# Side-chain replacements in a minibinder for a Bacillus exosporium protein

The target is an exosporium leader peptide-containing protein from Bacillus, or possibly one domain of it.

Target sequence: MDEFLSFAALNPGSIGPTLPPVQPFQFPTGPTGSTGPTGPTGPTGFSLPAGPASITLTSNDTTACVSTQGNNTLFFSSQVLVNGSPTPGVVVSFSFSNPPLAFMVPLAVITNASGNFTAVFLAANGPGTVTVTASLLDSPGTMASVIITIVNCP

Starting binder, 88 residues: QSLYSEGELKGLFDAVFKETKDYYFEQSLKLSDELIKKMHEAMKKGPEAAQAFLKSSGLTIEEKKTLIWVAFYMEYHEDKYWEFRRKQ

Predicted starting complex, target first:
Amino acid sequence: MDEFLSFAALNPGSIGPTLPPVQPFQFPTGPTGSTGPTGPTGPTGFSLPAGPASITLTSNDTTACVSTQGNNTLFFSSQVLVNGSPTPGVVVSFSFSNPPLAFMVPLAVITNASGNFTAVFLAANGPGTVTVTASLLDSPGTMASVIITIVNCP
Amino acid sequence: QSLYSEGELKGLFDAVFKETKDYYFEQSLKLSDELIKKMHEAMKKGPEAAQAFLKSSGLTIEEKKTLIWVAFYMEYHEDKYWEFRRKQ
Repeated sequence: MDEFLSFAALNPGSIGPTLPPVQPFQFPTGPTGSTGPTGPTGPTGFSLPAGPASITLTSNDTTACVSTQGNNTLFFSSQVLVNGSPTPGVVVSFSFSNPPLAFMVPLAVITNASGNFTAVFLAANGPGTVTVTASLLDSPGTMASVIITIVNCP
Repeated sequence: QSLYSEGELKGLFDAVFKETKDYYFEQSLKLSDELIKKMHEAMKKGPEAAQAFLKSSGLTIEEKKTLIWVAFYMEYHEDKYWEFRRKQ
């Protein structure tokens, strides 16, 4: 489902002769004013310990096919280190380019006891490329990216 | 080992899924309980098992979106998901 549908006109029966009908269309792109995935950063002192942080992001393949018989699903894995140590409880946010081409879950995740997380990428349309970026919610400049190539495969 | 209580983690992930929950809950009714359970078990085995299950499933892109979404929702809110299905 793509989407986007038309406006609730102010007054569709009242049309001015010199202007086209007003189309104050508001696509419902989802609940307006989403609170987003940013829950609390956690108890004081726990969401990101002091010191340099890094994140890695890899996928089990960099090519996906938009075919039910091809491999259209990729799994991303990653680890967060703070002061060189795998760090649990860190909130990671995902973004990706070319939204019509891909579907990704979850869009935010918390690192587990080993400082790791997993997310799934599904090639929904193509061909094209999608850059997937994982960043720390509390330190967005700390990030990693993977480029996924989406192909049509037999 | 967690920095957050169980309730805090569930609350955070509920917020992450909130905007699309009604849509994917409804779409998931097109999928059998058995399929949803098999995907959940494949996720427990790890990424390779889950990927292999999805590849061999023959599902459409939209069915895969729904199945994947529900599998991640169930990692944190499994009881809420089965309660929803039970009421249908």

The site lies mostly on target strands. Binder helix 1 meets target I110, helices 2 and 3 surround target F75, and helix 4 covers a hydrophobic patch including target F103, V105, V120 and L122. Binder Q51 hydrogen-bonds to target N60, N71 and the T73 backbone.

All structures and outcomes here come from prediction, not measurement. Each step makes replacements in the best design so far and is judged against it.

## Helix 1 and its neighbours

Step 1 makes L to R at position 12, F to M at 17 and F to I at 72. L12 grazes target V91, F17 grazes target V105 and P106, and F72 covers both plus target A119 and V120. In this model, the binder appears far better at binding, and all three replacements are kept.

The pose shifts. R12 lies against target F46 and hydrogen-bonds to target T44 and the G89 backbone, while M17 and I72 meet target P106. Arginine's reach and polar tip may help, though no replacement is isolated.

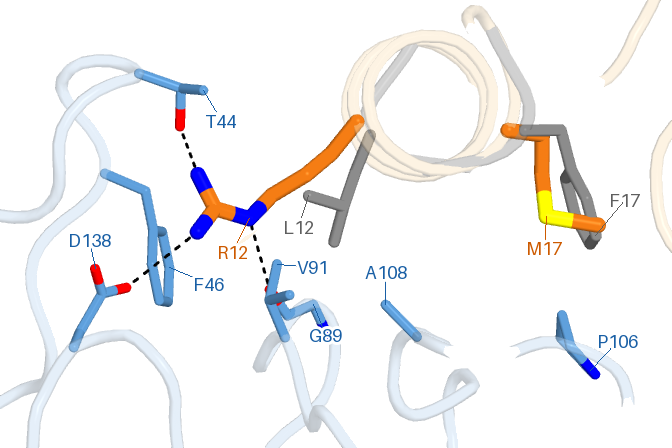
L to R at 12 and F to M at 17 near target T44, F46, G89 and P106, with the old binder overlaid on the new pose (old side chains gray, new orange, target blue). Throughout, dashed lines are the polar contacts of just the one model drawn; the text counts only contacts that most of the models share.

Step 2 makes Y to W at position 23 and Y to M at 24. Y23 brushes target S14, and Y24 rests on target P12. Predicted affinity is about unchanged, so neither is kept. Neither new residue holds a steady contact, suggesting that these tyrosines add little.

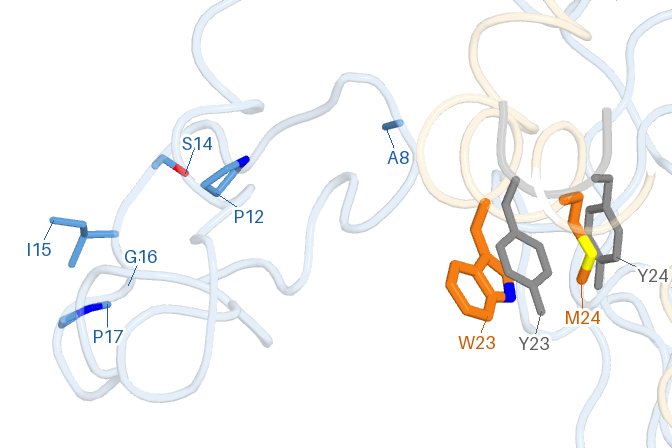
Y to W at 23 and Y to M at 24, near target P12 and S14.

Step 3 makes L to I at position 3 and E to L at 62. L3 touches target P49, while E62 skims target G13 and S14. With these replacements, modelled affinity is preserved, and neither is kept. I3, similarly hydrophobic, retains the proline contact, and L62 has no steady partner.

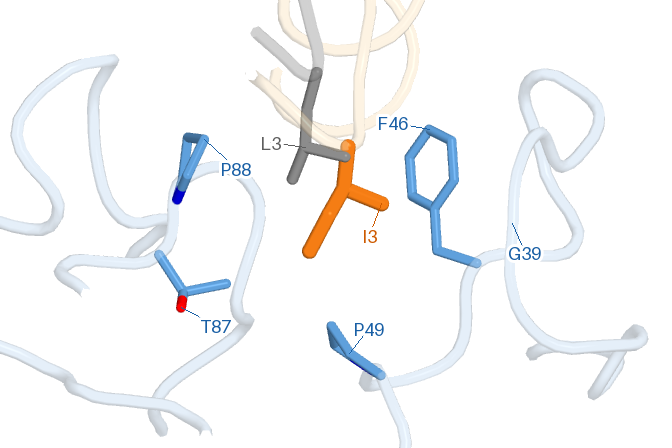
L to I at 3, near target P49.

Step 4 makes L to V at position 3, E to D at 19 and A to L at 50. The originals touch target P49, L10 and F75, respectively. Predicted binding deteriorates sharply, and the set is dropped. V3 loses its contact and D19 only grazes the target. L50 meets target F75, but binder M43 and L54 lose that ring as the pose shifts, so the larger leucine may crowd them out.

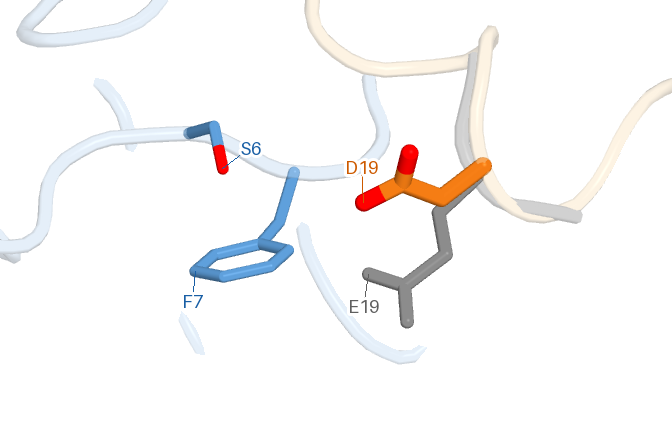
E to D at 19 near target S6 and F7, with the old binder overlaid on the new pose.

## Helix 4 and the flanking contacts

Step 5 makes K to M at position 65, I to V at 68 and K to A at 80. K65 touches target F103 and V105, I68 touches target V105, V120 and L122, and K80 has no steady partner. The set is predicted to be neutral for binding and is not kept. M65 gains target L122 as V68 loses it, possibly an even trade.

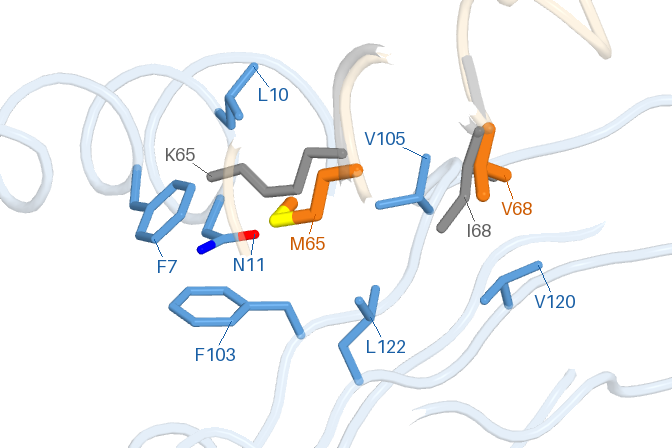
K to M at 65 and I to V at 68, near target F103, V105, V120 and L122.

Step 6 makes R to L at position 12, Q to K at 51 and K to A at 65. R12 and Q51 hold the hydrogen bonds described above, and K65 touches target F103 and V105. The computed verdict is strongly affinity-reducing, and the set is dropped. In a shifted pose, L12 and K51 still touch the target but form no hydrogen bonds, and A65 hardly reaches it. Losing both polar anchors is a likely cause.

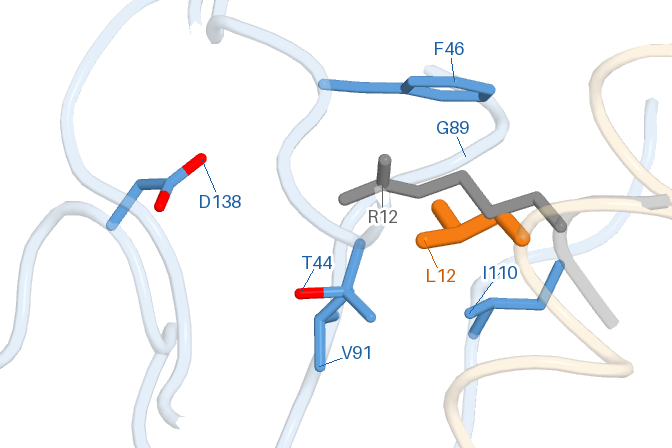
R to L at 12, near target T44, F46, G89, V91 and I110.

Step 7 makes Y to L at position 4 and K to M at 65. Y4 touches target F46, P88 and G89, and K65 lies on target F103 and V105. In this model, the binder appears better at binding, and both replacements are kept.

The pose shifts, L4 retains only target P88, M65 adds target P20 and L122, and R12 bonds to the target S47 backbone. Uncharged methionine plausibly suits the hydrophobic patch, but step 5 includes it without a gain, so the credit is uncertain.

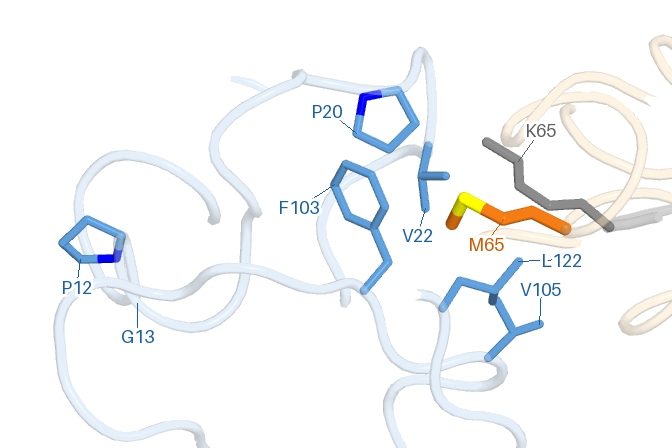
K to M at 65, near target P20, F103, V105 and L122.

## The binder's N-terminal end

Step 8 makes S to F at position 2, E to P at 19 and E to D at 48. S2 has no steady partner, E19 skims target Q23 through Q26, and E48 grazes target N60. Expected affinity is about the same, and nothing is kept. F2 reaches target S47, L48, P49 and T87, and P19 meets target F25. The contacts do not explain why this brings no gain.

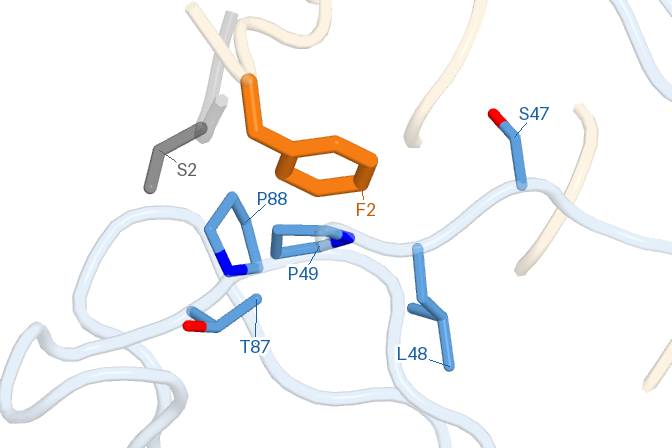
S to F at 2 near target S47, L48, P49 and T87, with the old binder overlaid on the new pose.

Step 9 makes L to K at position 4 and E to K at 19. L4 rests on target P88, and E19 skims the target loop around F25. With these replacements, predicted affinity falls, and both are dropped. Neither lysine finds a steady partner, and in the shifted pose binder L9 loses target N112 and A113. A charged residue may suit the proline contact poorly.

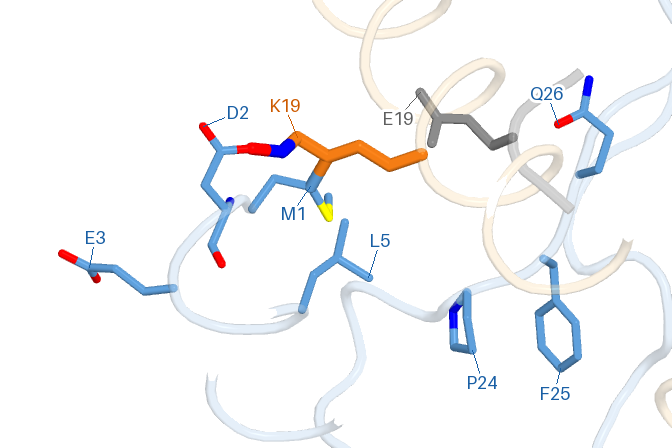
E to K at 19, near target P24, F25 and Q26.

## Around target I110 and F75

Step 10 makes R to L at position 12, F to I at 13 and Q to M at 51. R12 bonds to the target backbone at S47 and G89, F13 touches target I110, and Q51 bonds to target N60, N71 and T73. Modelled binding deteriorates greatly, and the set is dropped. No reliable pose emerges, but the nonpolar substitutes cannot supply those side-chain hydrogen bonds, which may explain the loss.

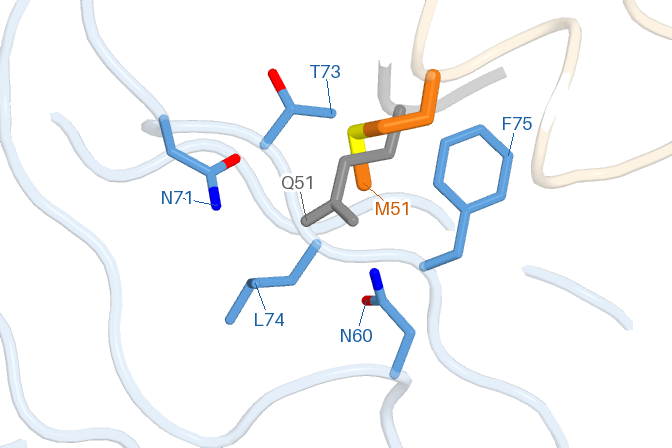
Q to M at 51, near target N60, N71 and T73.

Step 11 makes V to F at position 16 and A to F at 50. V16 nestles among target F27, V91, A108, V109 and I110, and A50 faces target F75. The pair is predicted to be highly detrimental to binding and is dropped. The binder cannot be placed with confidence. One or both rings may be too large for these close-fitting sites.

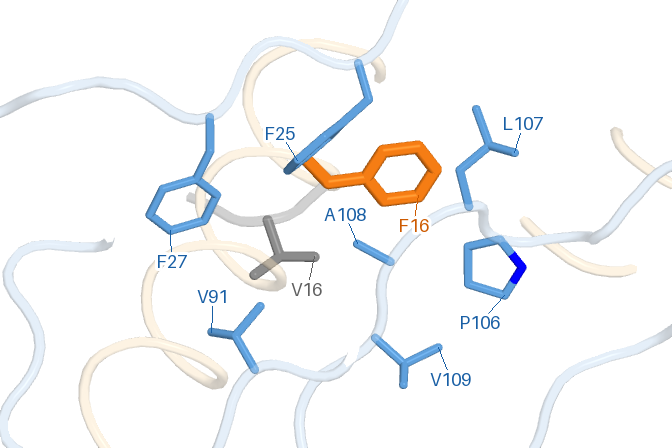
V to F at 16 near target F27, V91 and A108, with the variant overlaid on the earlier pose.

Step 12 makes M to S at position 65 and Y to F at 76. M65 touches target P20, F103, V105 and L122, while Y76 skims target I110 through N112. The computed verdict is affinity-neutral, and neither is kept. S65 retains only target F103, while F76 settles on target I110 and N112. Either the changes offset each other or methionine is dispensable.

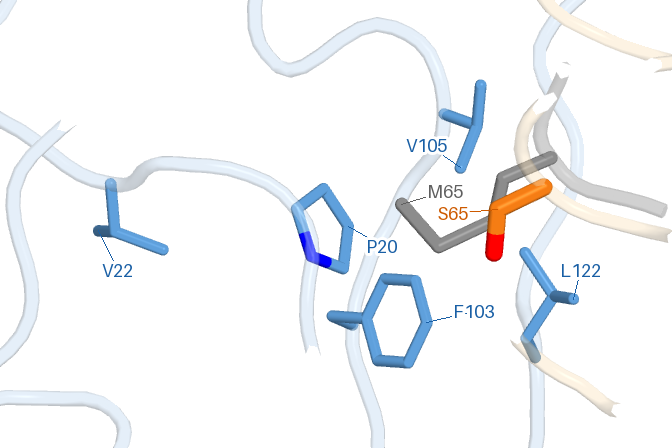
M to S at 65, near target P20, F103, V105 and L122.

Step 13 makes F to W at position 13, Y to N at 23 and L to A at 59. F13 touches target I110, Y23 has no steady partner, and L59 grazes target T68. In this model, the binder appears worse at binding, and the set is dropped. W13 retains its contact and N23 bonds to the target L10 backbone, but R12 loses target S47 and V16 loses target V109. The bulkier tryptophan may displace helix 1.

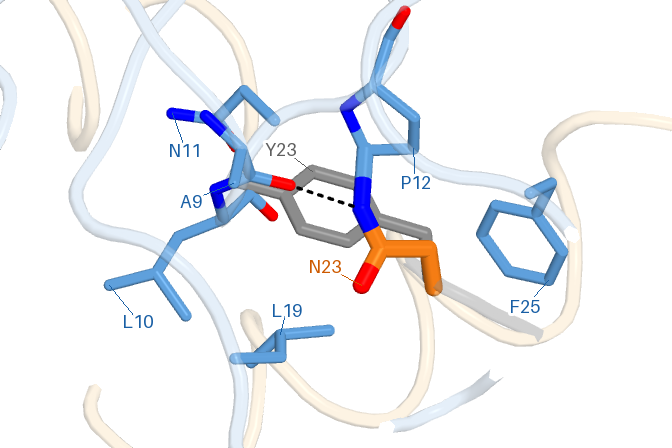
Y to N at 23 near target L10 and P12, with the old binder overlaid on the new pose.

Step 14 makes F to G at position 13 and L to D at 54. F13 touches target I110, and L54 covers target T73 and F75. Predicted affinity is greatly reduced, and both are dropped. The pose shifts and G13 scarcely reaches its partner, although D54 hydrogen-bonds to target T73. Glycine may weaken the helix, and burying a charge beside target F75 is probably costly.

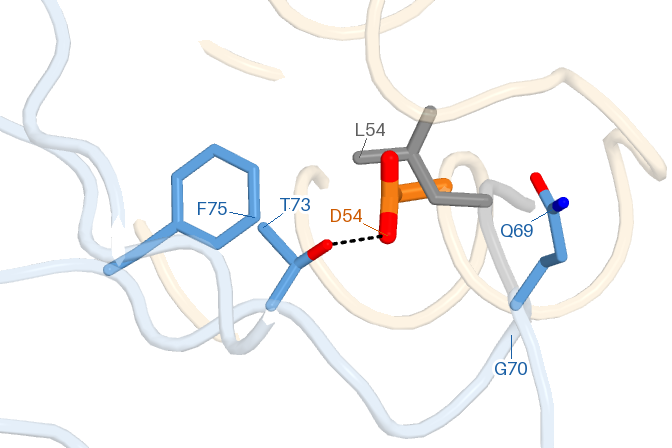
L to D at 54, near target T73 and F75.

## Aromatic residues of helix 4

Step 15 makes E to D at position 48 and W to F at 69. E48 grazes target N60, and W69 rests on target V105. With these replacements, expected affinity holds level, and neither is kept. D48 bonds to target N60 while R12 loses its bond to target S47. F69 retains the valine contact, so a smaller ring seems sufficient.

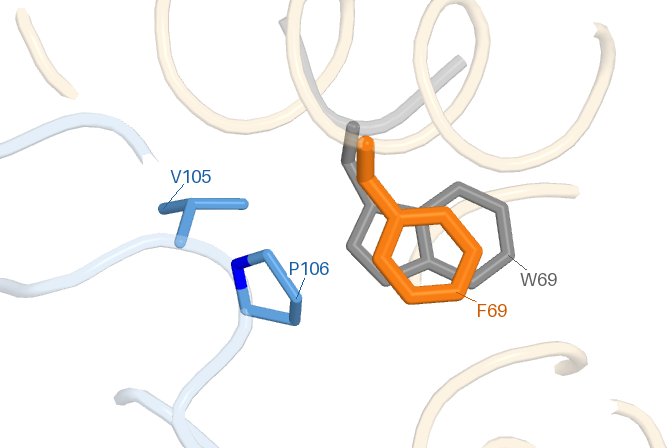
W to F at 69, near target V105 and P106.

Step 16 makes R to K at position 12 and Y to W at 76. R12 touches target F46 and I110 alongside its backbone bonds, and Y76 skims target I110 through N112. Predicted binding remains comparable, and neither is kept. K12 retains that packing without the hydrogen bonds, and W76 lies more fully on target I110 through N112, perhaps compensating.

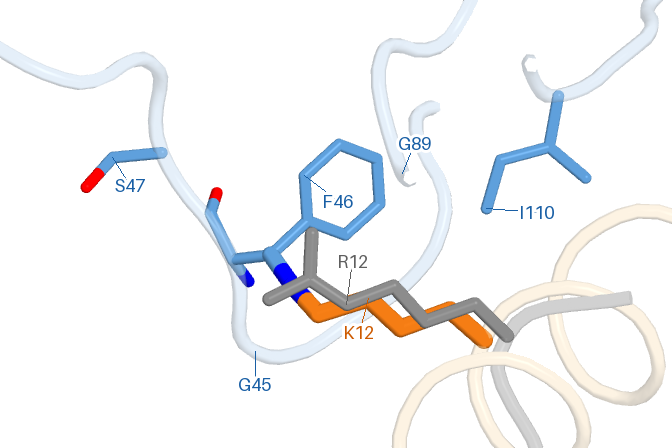
R to K at 12, near target F46, S47, G89 and I110.

## The whole interface

The best design overall comes from step 7. It carries L4, R12, M17, M65 and I72, has a confidently modelled interface, and is predicted to bind far better than the start.

Final binder: QSLLSEGELKGRFDAVMKETKDYYFEQSLKLSDELIKKMHEAMKKGPEAAQAFLKSSGLTIEEKMTLIWVAIYMEYHEDKYWEFRRKQ

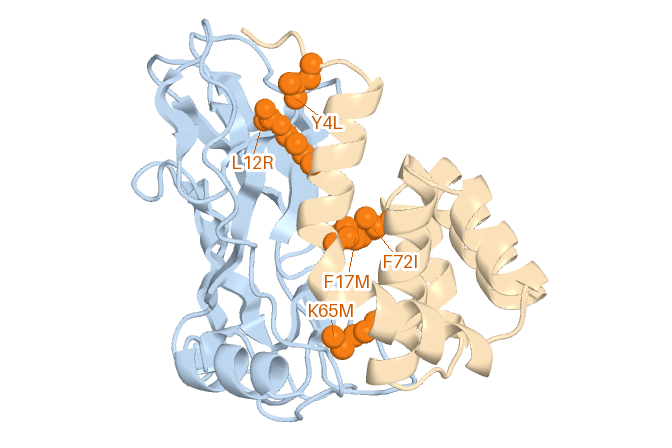
The final complex, with the target pale blue, the binder pale orange and side chains that differ from the start as orange spheres.

Because replacements come in groups, preferences at single positions are inferences. The predictions favor a long, positively charged residue at binder position 12, beside target F46, and glutamine at 51, bonding to target N60, N71 and T73. They favor hydrophobic packing of the right size: binder F13 on target I110, V16 beside target V91, A50 and L54 on target F75, and L4 near target P88. Binder M17, M65, I68, W69 and I72 cover the nonpolar surface around target V105, where positions 65, 68 and 69 tolerate some variation.

The predictions disfavor removing both polar anchors, enlarging the residues at 16 and 50, and placing charge at 4 or 54. Extra peripheral contacts alone do not reliably improve predicted binding.